Mutations in a minibinder against bacterial dTDP-4-dehydrorhamnose 3,5-epimerase

The site on this bacterial dTDP-4-dehydrorhamnose 3,5-epimerase is a patch of β-strands and loops where hydrophobic side chains lie among amides and carboxylates. A binder has to cover the nonpolar surface while compensating each polar group for the water it displaces. All structures and outcomes here are computed, so a change in binding is a prediction and never a measurement.

Target sequence: MIFTETELPGAFIIDVDRMADERGFFARSWCVDEFAAHGILMPPLQANVSSNPRRGTLRGMHYQLAPYEETKLVRCTRGAIYDVIVDLREESPTYGQWLGVELTADSFRMLFVPARFAHGFVTLTDNTDVCYQVSAKYAPGSERGLRWNDPSINIQWPLEPVLISEKDQNHPDFHLLVPSAEGQLSD

Starting design, a minibinder of 68 residues: SSSRKAELLKEMEDPDNPNVYYRLQRRKDRDGRYRYFLLKPELDDDGYTLYQYGKSVSPEEAKEILAQ

Predicted starting complex, target first:
């Protein structure tokens, strides 16, 4: 696998290394040793599927509090998504910054999401499926959300979402809305 | 409220990568103060967008960018 560390430290774009012939290709898409070589030491505990019939479906932004922080390996297995993460690590030089990446079934591209990131996506096609491998069990008491259109994060979505759950519409704004002249975040 | 959309203040072509544009935006928060954001696409080796990232910048940094 090919690991590209992003501008958000510890988040990786992961491409498959294709061994191609006339039938198509073979590629490894998960390997404990390759992940460990990049500091990914929390193997996935669950794998989940999100099935989205409608283009413009938004899910997110989600994270879990300590001690139930989770890492994610995200891939699109049918259709396409715009996958977004926000760095919520208060000690990070990139705290409150975000990135978005297009993940498609045809690219086989994956995003590794470190612990203490908010994660969400919007579907770019009808009939889009997303597979997540996660490193922690679902902990409903520790689940938190960040509003998808938070004005202090300013995520630039590639389309206007048309379907968002009531829960995801009602996540709080991030404390980056408490502006200081110096851009300080709420502690 | 979050009803106000981000305004594009400046679009800057990357001198090393034609057709790659950095964007400076501003947006009012609930207190009526402007926040400033830099948006940057990152390219793969073939010149396609790998990902886009965004960060807040200080009003001072935004002023420096606008003066370029």
């Amino acid at each position: 696998m090919i690991f590209t560390e992003t501008e958000l430290p510890g988040a990786f774009i992961i491409d498959v290394d294709r061994m191609a012939d006339e039938r198509g290709f073979f590629a490894r898409s998960w390997c404990v040793d390759e992940f460990a070589a990049h500091g990914i030491l929390m193997p996935p505990l669950q794998a989940n599927v999100s099935s989205n019939p409608r283009r413009g479906t938004l899910r997110g932004m989600h994270y879990q509090l300590a001690p139930y922080e989770e890492t994610k390996l995200v891939r699109c297995t049918r259709g396409a998504i715009y996958d977004v993460i926000v760095d919520l690590r208060e000690e990070s030089p990139t705290y409150g910054q975000w990135l978005g990446v297009e993940l498609t079934a045809d690219s086989f591209r994956m995003l590794f999401v470190p612990a203490r990131f908010a994660h969400g996506f919007v579907t770019l096609t009808d009939n889009t499926d997303v597979c997540y491998q996660v490193s922690a069990k679902y902990a409903p008491g520790s689940e938190r959300g960040l509003r998808w259109n938070d004005p202090s994060i300013n995520i630039q979505w590639p389309l206007e979402p048309v379907l968002i759950s009531e829960k995801d519409q009602n996540h709080p704004d991030f404390h980056l809305l408490v502006p200081s002249a110096e851009g300080q975040l709420s502690d | 409220s979050s009803s106000r959309k981000a305004e594009l203040l400046k679009e800057m072509e990357d001198p090393d990568n034609p057709n790659v544009y950095y964007r400076l935006q501003r947006r009012k928060d609930r207190d009526g103060r402007y926040r400033y954001f830099l948006l940057k696409p990152e390219l793969d080796d073939d010149g396609y967008t790998l990902y886009q990232y965004g960060k807040s910048v200080s009003p001072e940094e935004a002023k420096e960018i606008l003066a370029q």

At the outset, strand 4 of the binder pairs with the target's backbone at W98 and G100, while strands 2 and 3 meet the target loop around S152 and N154. Each round makes one mutation in the binder and compares it with the running best.

Round 1 makes Y53→H in strand 4, and the modelled interaction gets much stronger. The tyrosine packs against target E7; the histidine keeps that contact and adds a hydrogen bond to target Q97. The pose shifts, with binder R27 bonding to the backbone of target N149 and binder Y51 losing its packing on E7. The compact imidazole seems well suited to these polar neighbours, although the shift may contribute. H53 is carried forward.

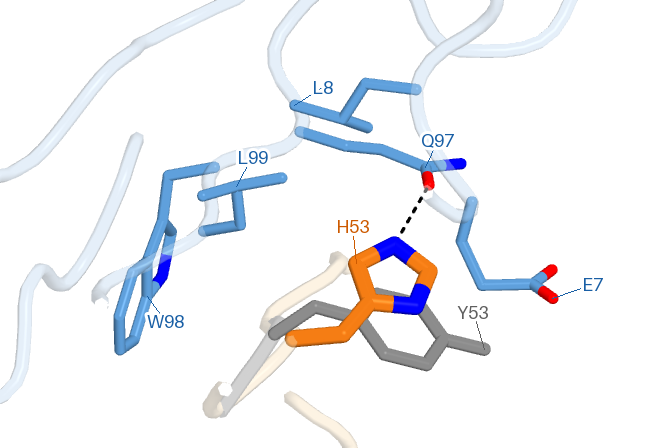
Y53→H near target E7 and Q97, with the old side chain gray, the new one orange and target residues blue. Here and below, any dashes link polar atoms that lie close in one sampled model; the discussion ignores those that don't recur across predictions.

In round 2, Q25→R in strand 2 is strongly disfavored by the calculation. The glutamine hydrogen-bonds to target N154 and Q156, whereas the arginine only grazes Q156. Binder S56 gains a bond to the backbone of target S152, and R27 loses its bond to N149. An amide can both donate and accept hydrogen bonds, a match that the longer, donor-only arginine probably cannot reproduce.

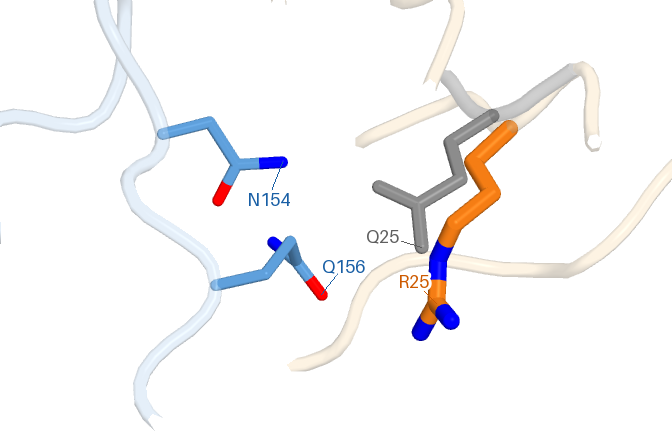
Q25→R beside target N154 and Q156.

K55→M, in round 3, is predicted to be tolerated, with no clear gain, and is not kept. Both side chains pack on target Q97, suggesting that this strand 4 position can do without a positive charge. The pose shifts: binder T49 reaches target Y82, binder L50 pairs with the backbone of target E102, and binder Y51 gains a hydrogen bond to target E7. Binder E42 leaves the like-charged E7, and R27 loses its bond to N149.

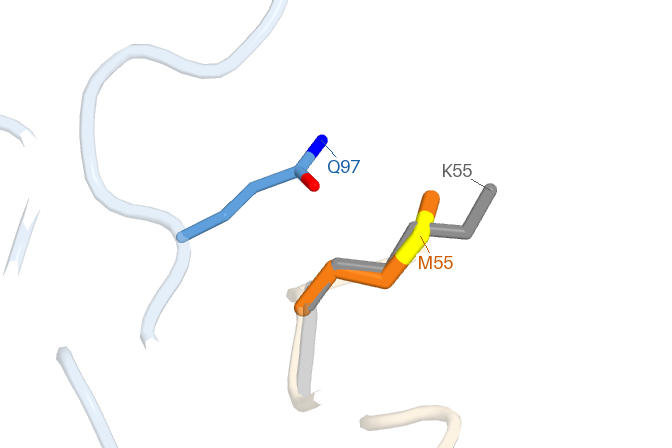
K55→M beside target Q97.

Round 4 introduces Y51→R in strand 4, which is predicted to be advantageous. The tyrosine packs on target T6, I13, L99 and V101 and bonds to the backbone of E7. The arginine retains the packing on I13 and V101 and forms a salt bridge with E7. The pose shifts, and binder T49, L50, E42 and R27 change as in round 3. Since those changes brought no net gain there, the salt bridge is the likelier cause. The running best now carries Y53→H/Y51→R.

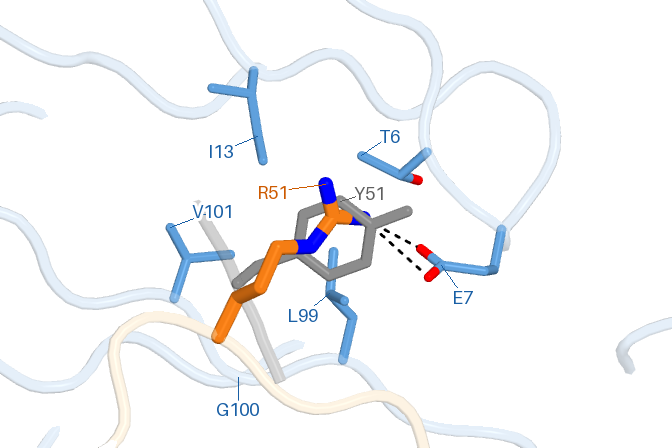
Y51→R among target T6, E7, I13, L99 and V101.

With S56→M in round 5, the modelled interaction is essentially unchanged. This strand 4 serine touches target P179, and the methionine extends to S152, L176 and V178 as well, while binder R51 slips off target I13. The wider hydrophobic contact yields no net benefit, and serine stays.

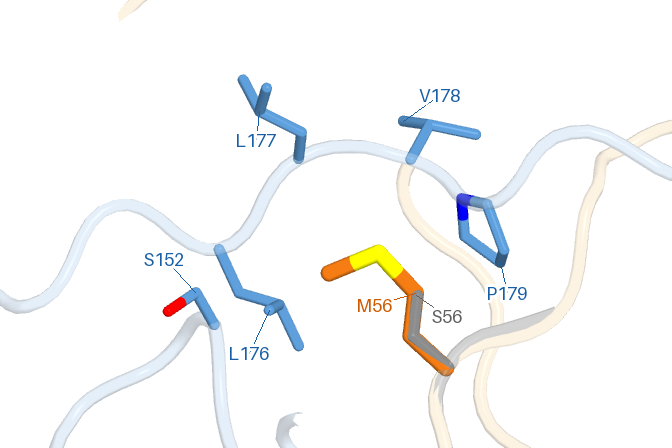
S56→M near target S152, L176, V178 and P179.

Round 6 tests L39→V in strand 3, and the calculation is indifferent to it. The leucine rests on target Q156, and the valine on both Q156 and W98. Binder Q25 adds packing on Q156, and binder Q52 bonds to target Y82 and the backbone of Q156. These additions do not register in the outcome, and leucine is retained.

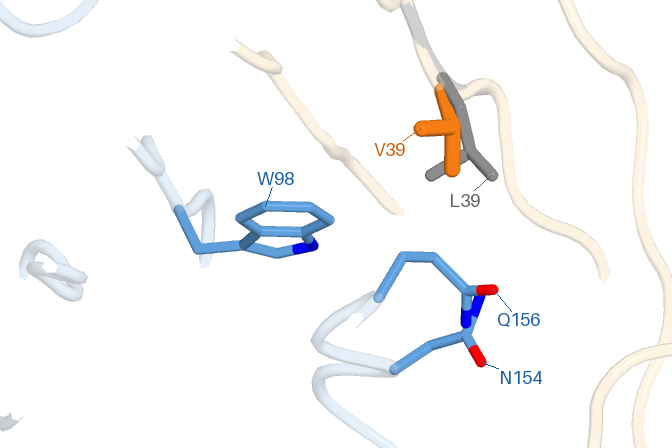
L39→V beside target W98 and Q156.

In round 7, K63→R is predicted to be neutral and is set aside. Neither side chain at this helix position holds a steady contact with the target, and the charge is conserved. Elsewhere, binder R27 gains packing on target N154.

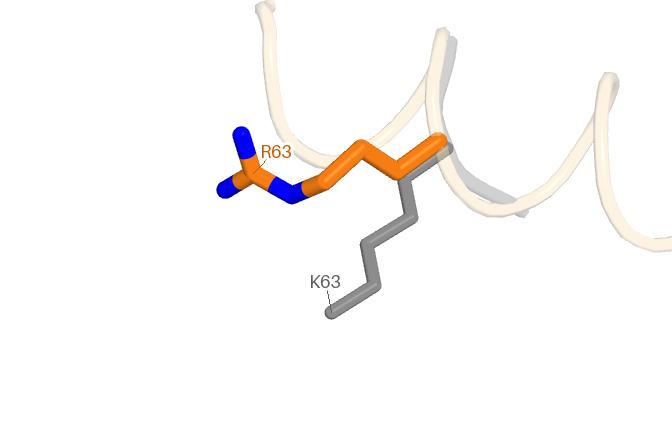
K63→R, with no target residue close enough to be drawn.

Round 8 makes Q25→M, and the modelled interaction gets weaker, though the loss is less severe than with arginine. The hydrogen bonds to target N154 and Q156 disappear, and the methionine finds no lasting contact. A new salt bridge between binder K40 and target E7 does not compensate. Both replacements at position 25 thus point to the value of the glutamine's hydrogen bonds.

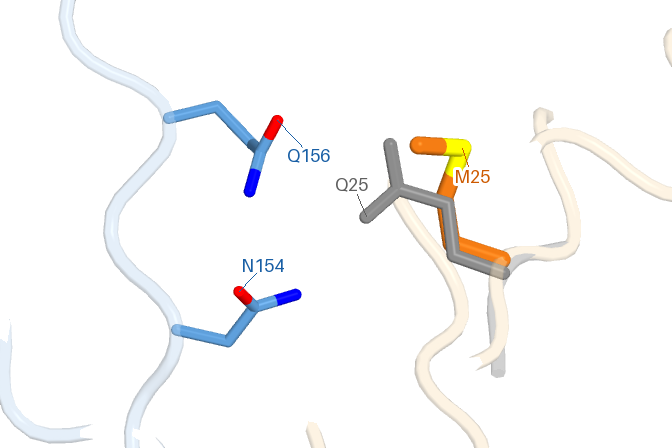
Q25→M near target N154 and Q156.

T49→I, in round 9, is neither favored nor disfavored by the calculation. Threonine and isoleucine, both β-branched, pack on target Y82 from the loop before strand 4. The hydroxyl appears dispensable, but replacing it offers nothing, so threonine remains.

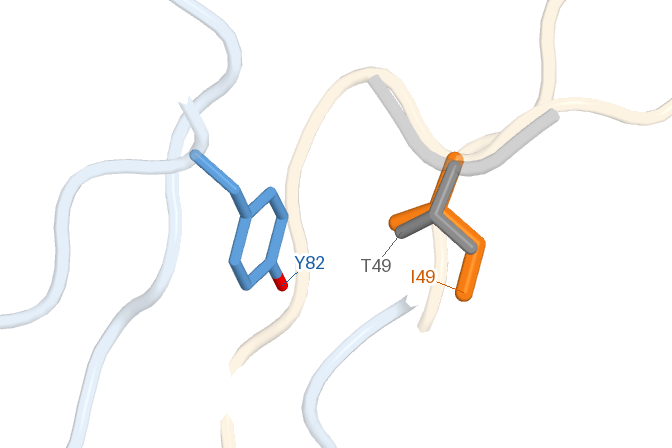
T49→I against target Y82.

In round 10, L50→I is predicted to be tolerated without improving on the running best. The backbone hydrogen bond from this strand 4 position to target E102 persists, and the isoleucine also packs on E102. A main-chain bond can survive a change of side chain, which may explain the flat response.

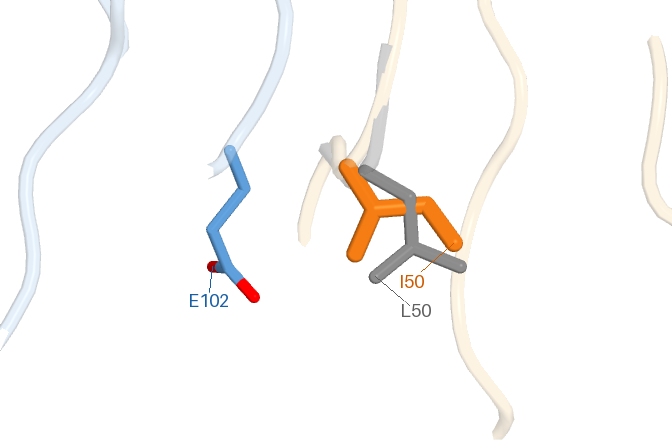
L50→I beside target E102.

Round 11 places P59→V in the helix, leaving predicted binding about level. The proline only brushes target V178, and the valine packs on Q184, near the target's C-terminus. This contact seems peripheral, and the mutation is not adopted.

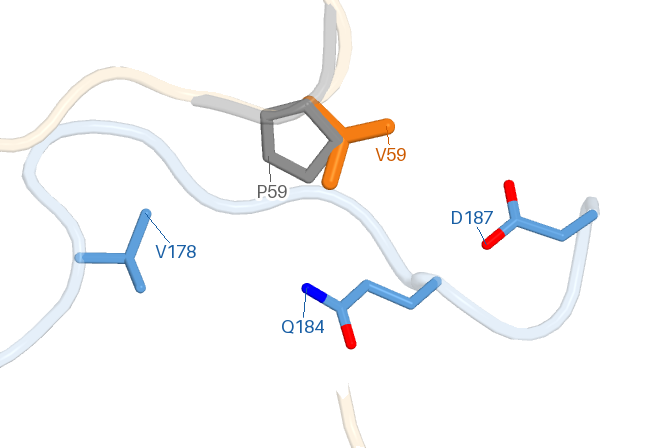
P59→V near target V178, Q184 and D187.

L39→D, in round 12, makes no appreciable difference to the modelled interaction and is dropped. The leucine's packing on target Q156 gives way to glancing contact with W98 and Q156. Binder Q52 gains a bond to target Y82, and R51 loses its packing on I13. With leucine, valine and aspartate all accepted, position 39 probably contributes little.

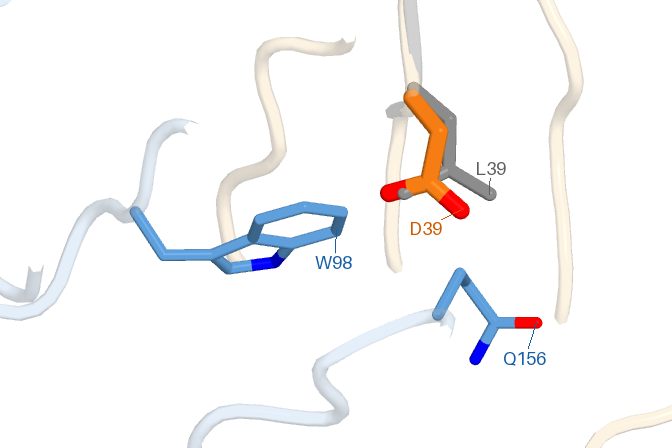
L39→D near target W98 and Q156.

In round 13, Q52→R in strand 4 is predicted to be highly damaging. Like the glutamine, the arginine packs on target W98 and keeps the backbone bond with G100, and it adds a bond to the backbone of Q156. Binder T49, however, leaves target Y82, and binder E42 again approaches the like-charged E7. These changes do not readily explain so large a loss; the long, charged side chain may be hard to accommodate beside W98.

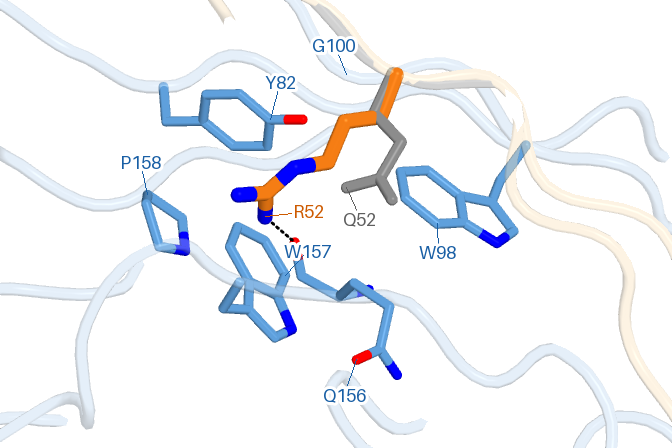
Q52→R among target Y82, W98, G100 and Q156.

Round 14 makes G54→F in strand 4, which the calculation heavily disfavors. The glycine forms a backbone hydrogen bond with target W98, but with phenylalanine no reliable bound arrangement emerges. There are therefore no new contacts to interpret. A plausible inference is that the strands pair too closely here to admit a ring.

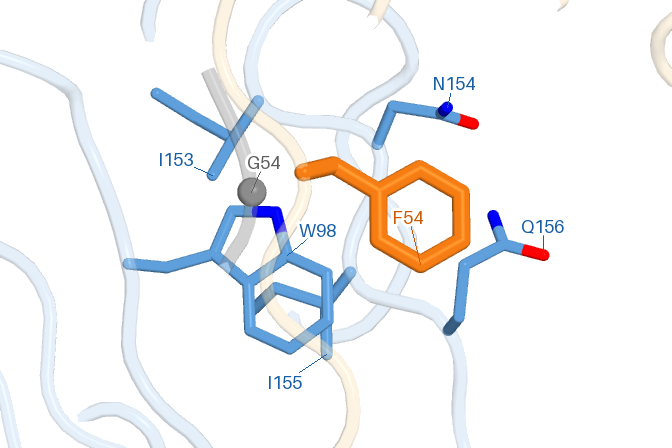
G54→F laid onto the earlier design's pose, near target W98, I153, N154 and I155.

E60→Q, in round 15, is predicted to be tolerated but no better, and glutamate is kept. The glutamate in the helix has no stable partner on the target, while the glutamine touches target A181. Neither the charge nor this outlying contact seems to matter much.

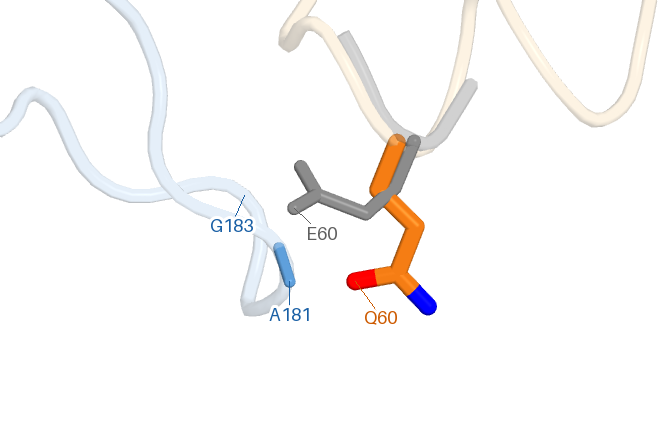
E60→Q near target A181 and G183.

With K55→E in round 16, the modelled interaction gets far weaker. The lysine's packing on target Q97 is lost, the glutamate makes no persistent contact, and the pose shifts, taking binder T49 off target Y82. Because methionine is tolerated here, loss of the positive charge alone is an unlikely cause. The lost packing, or a carboxylate facing an acidic target, fits both results better.

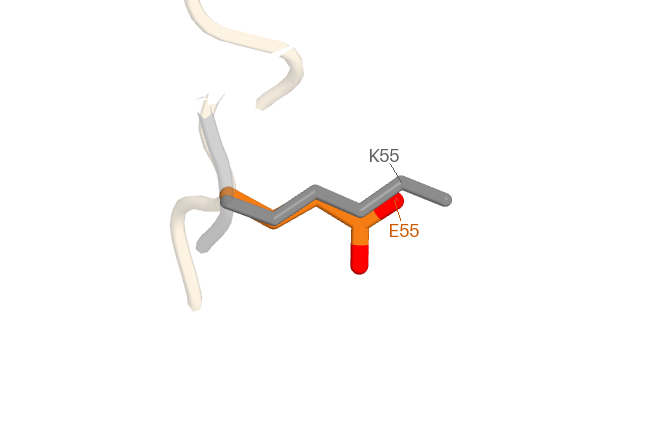
K55→E, with the old binder laid onto the new pose and no target residue close enough to be drawn.

In round 17, G54→M is predicted to be severely damaging. In place of the glycine's backbone pairing with target W98, the model again gives no dependable pose. A flexible side chain fares as poorly as a rigid ring, which suggests a lack of room, although small side chains are untested.

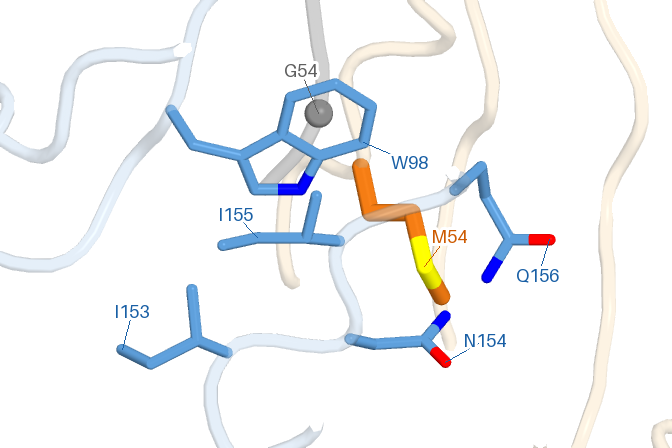
G54→M laid onto the earlier design's pose, near target W98, I153, N154 and I155.

Round 18 makes L50→V, and predicted binding holds about steady, so leucine stays. As with isoleucine, the backbone bond to target E102 survives and the side chain adds packing on E102. Binder L39 also gains contact with target W98. Any of these aliphatic residues appears adequate at position 50.

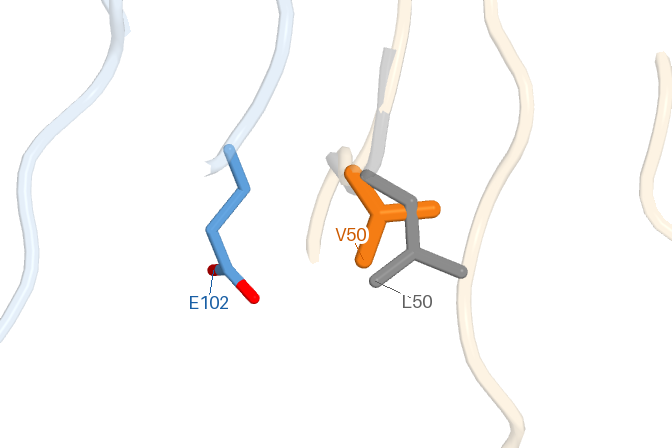
L50→V beside target E102.

The overall best design is the one from round 4, carrying Y53→H/Y51→R. Its modelled interaction is much stronger than that of the starting design, and its interface is predicted with confidence.

Final sequence: SSSRKAELLKEMEDPDNPNVYYRLQRRKDRDGRYRYFLLKPELDDDGYTLRQHGKSVSPEEAKEILAQ

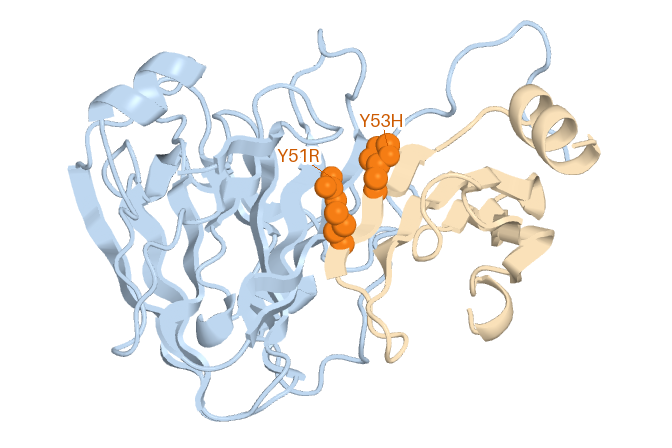
The whole final complex, with the target pale blue, the binder pale orange and the side chains that differ from the start as orange spheres.

The predictions favor a binder that pairs strand 4 with the target's backbone at W98, G100 and E102 and matches the polar groups alongside. On that strand they favor arginine at 51 to bridge to target E7, glutamine at 52 against W98, histidine at 53 to bond with Q97, glycine at 54, and lysine or methionine at 55 to pack on Q97. On strand 2 they favor glutamine at 25, bonding to target N154 and Q156. Binder R27, R35 and F37 also contact the target loop from P151 to N154, and R30 bridges to target D173, but their importance is untested.

Binder positions 39, 49, 50, 56, 59, 60 and 63 accept the substitutions tried, and extra packing there brings no predicted gain. The calculation disfavors bulky side chains at 54, arginine at 52, glutamate at 55, and the exchange of the amide at 25 for arginine or methionine.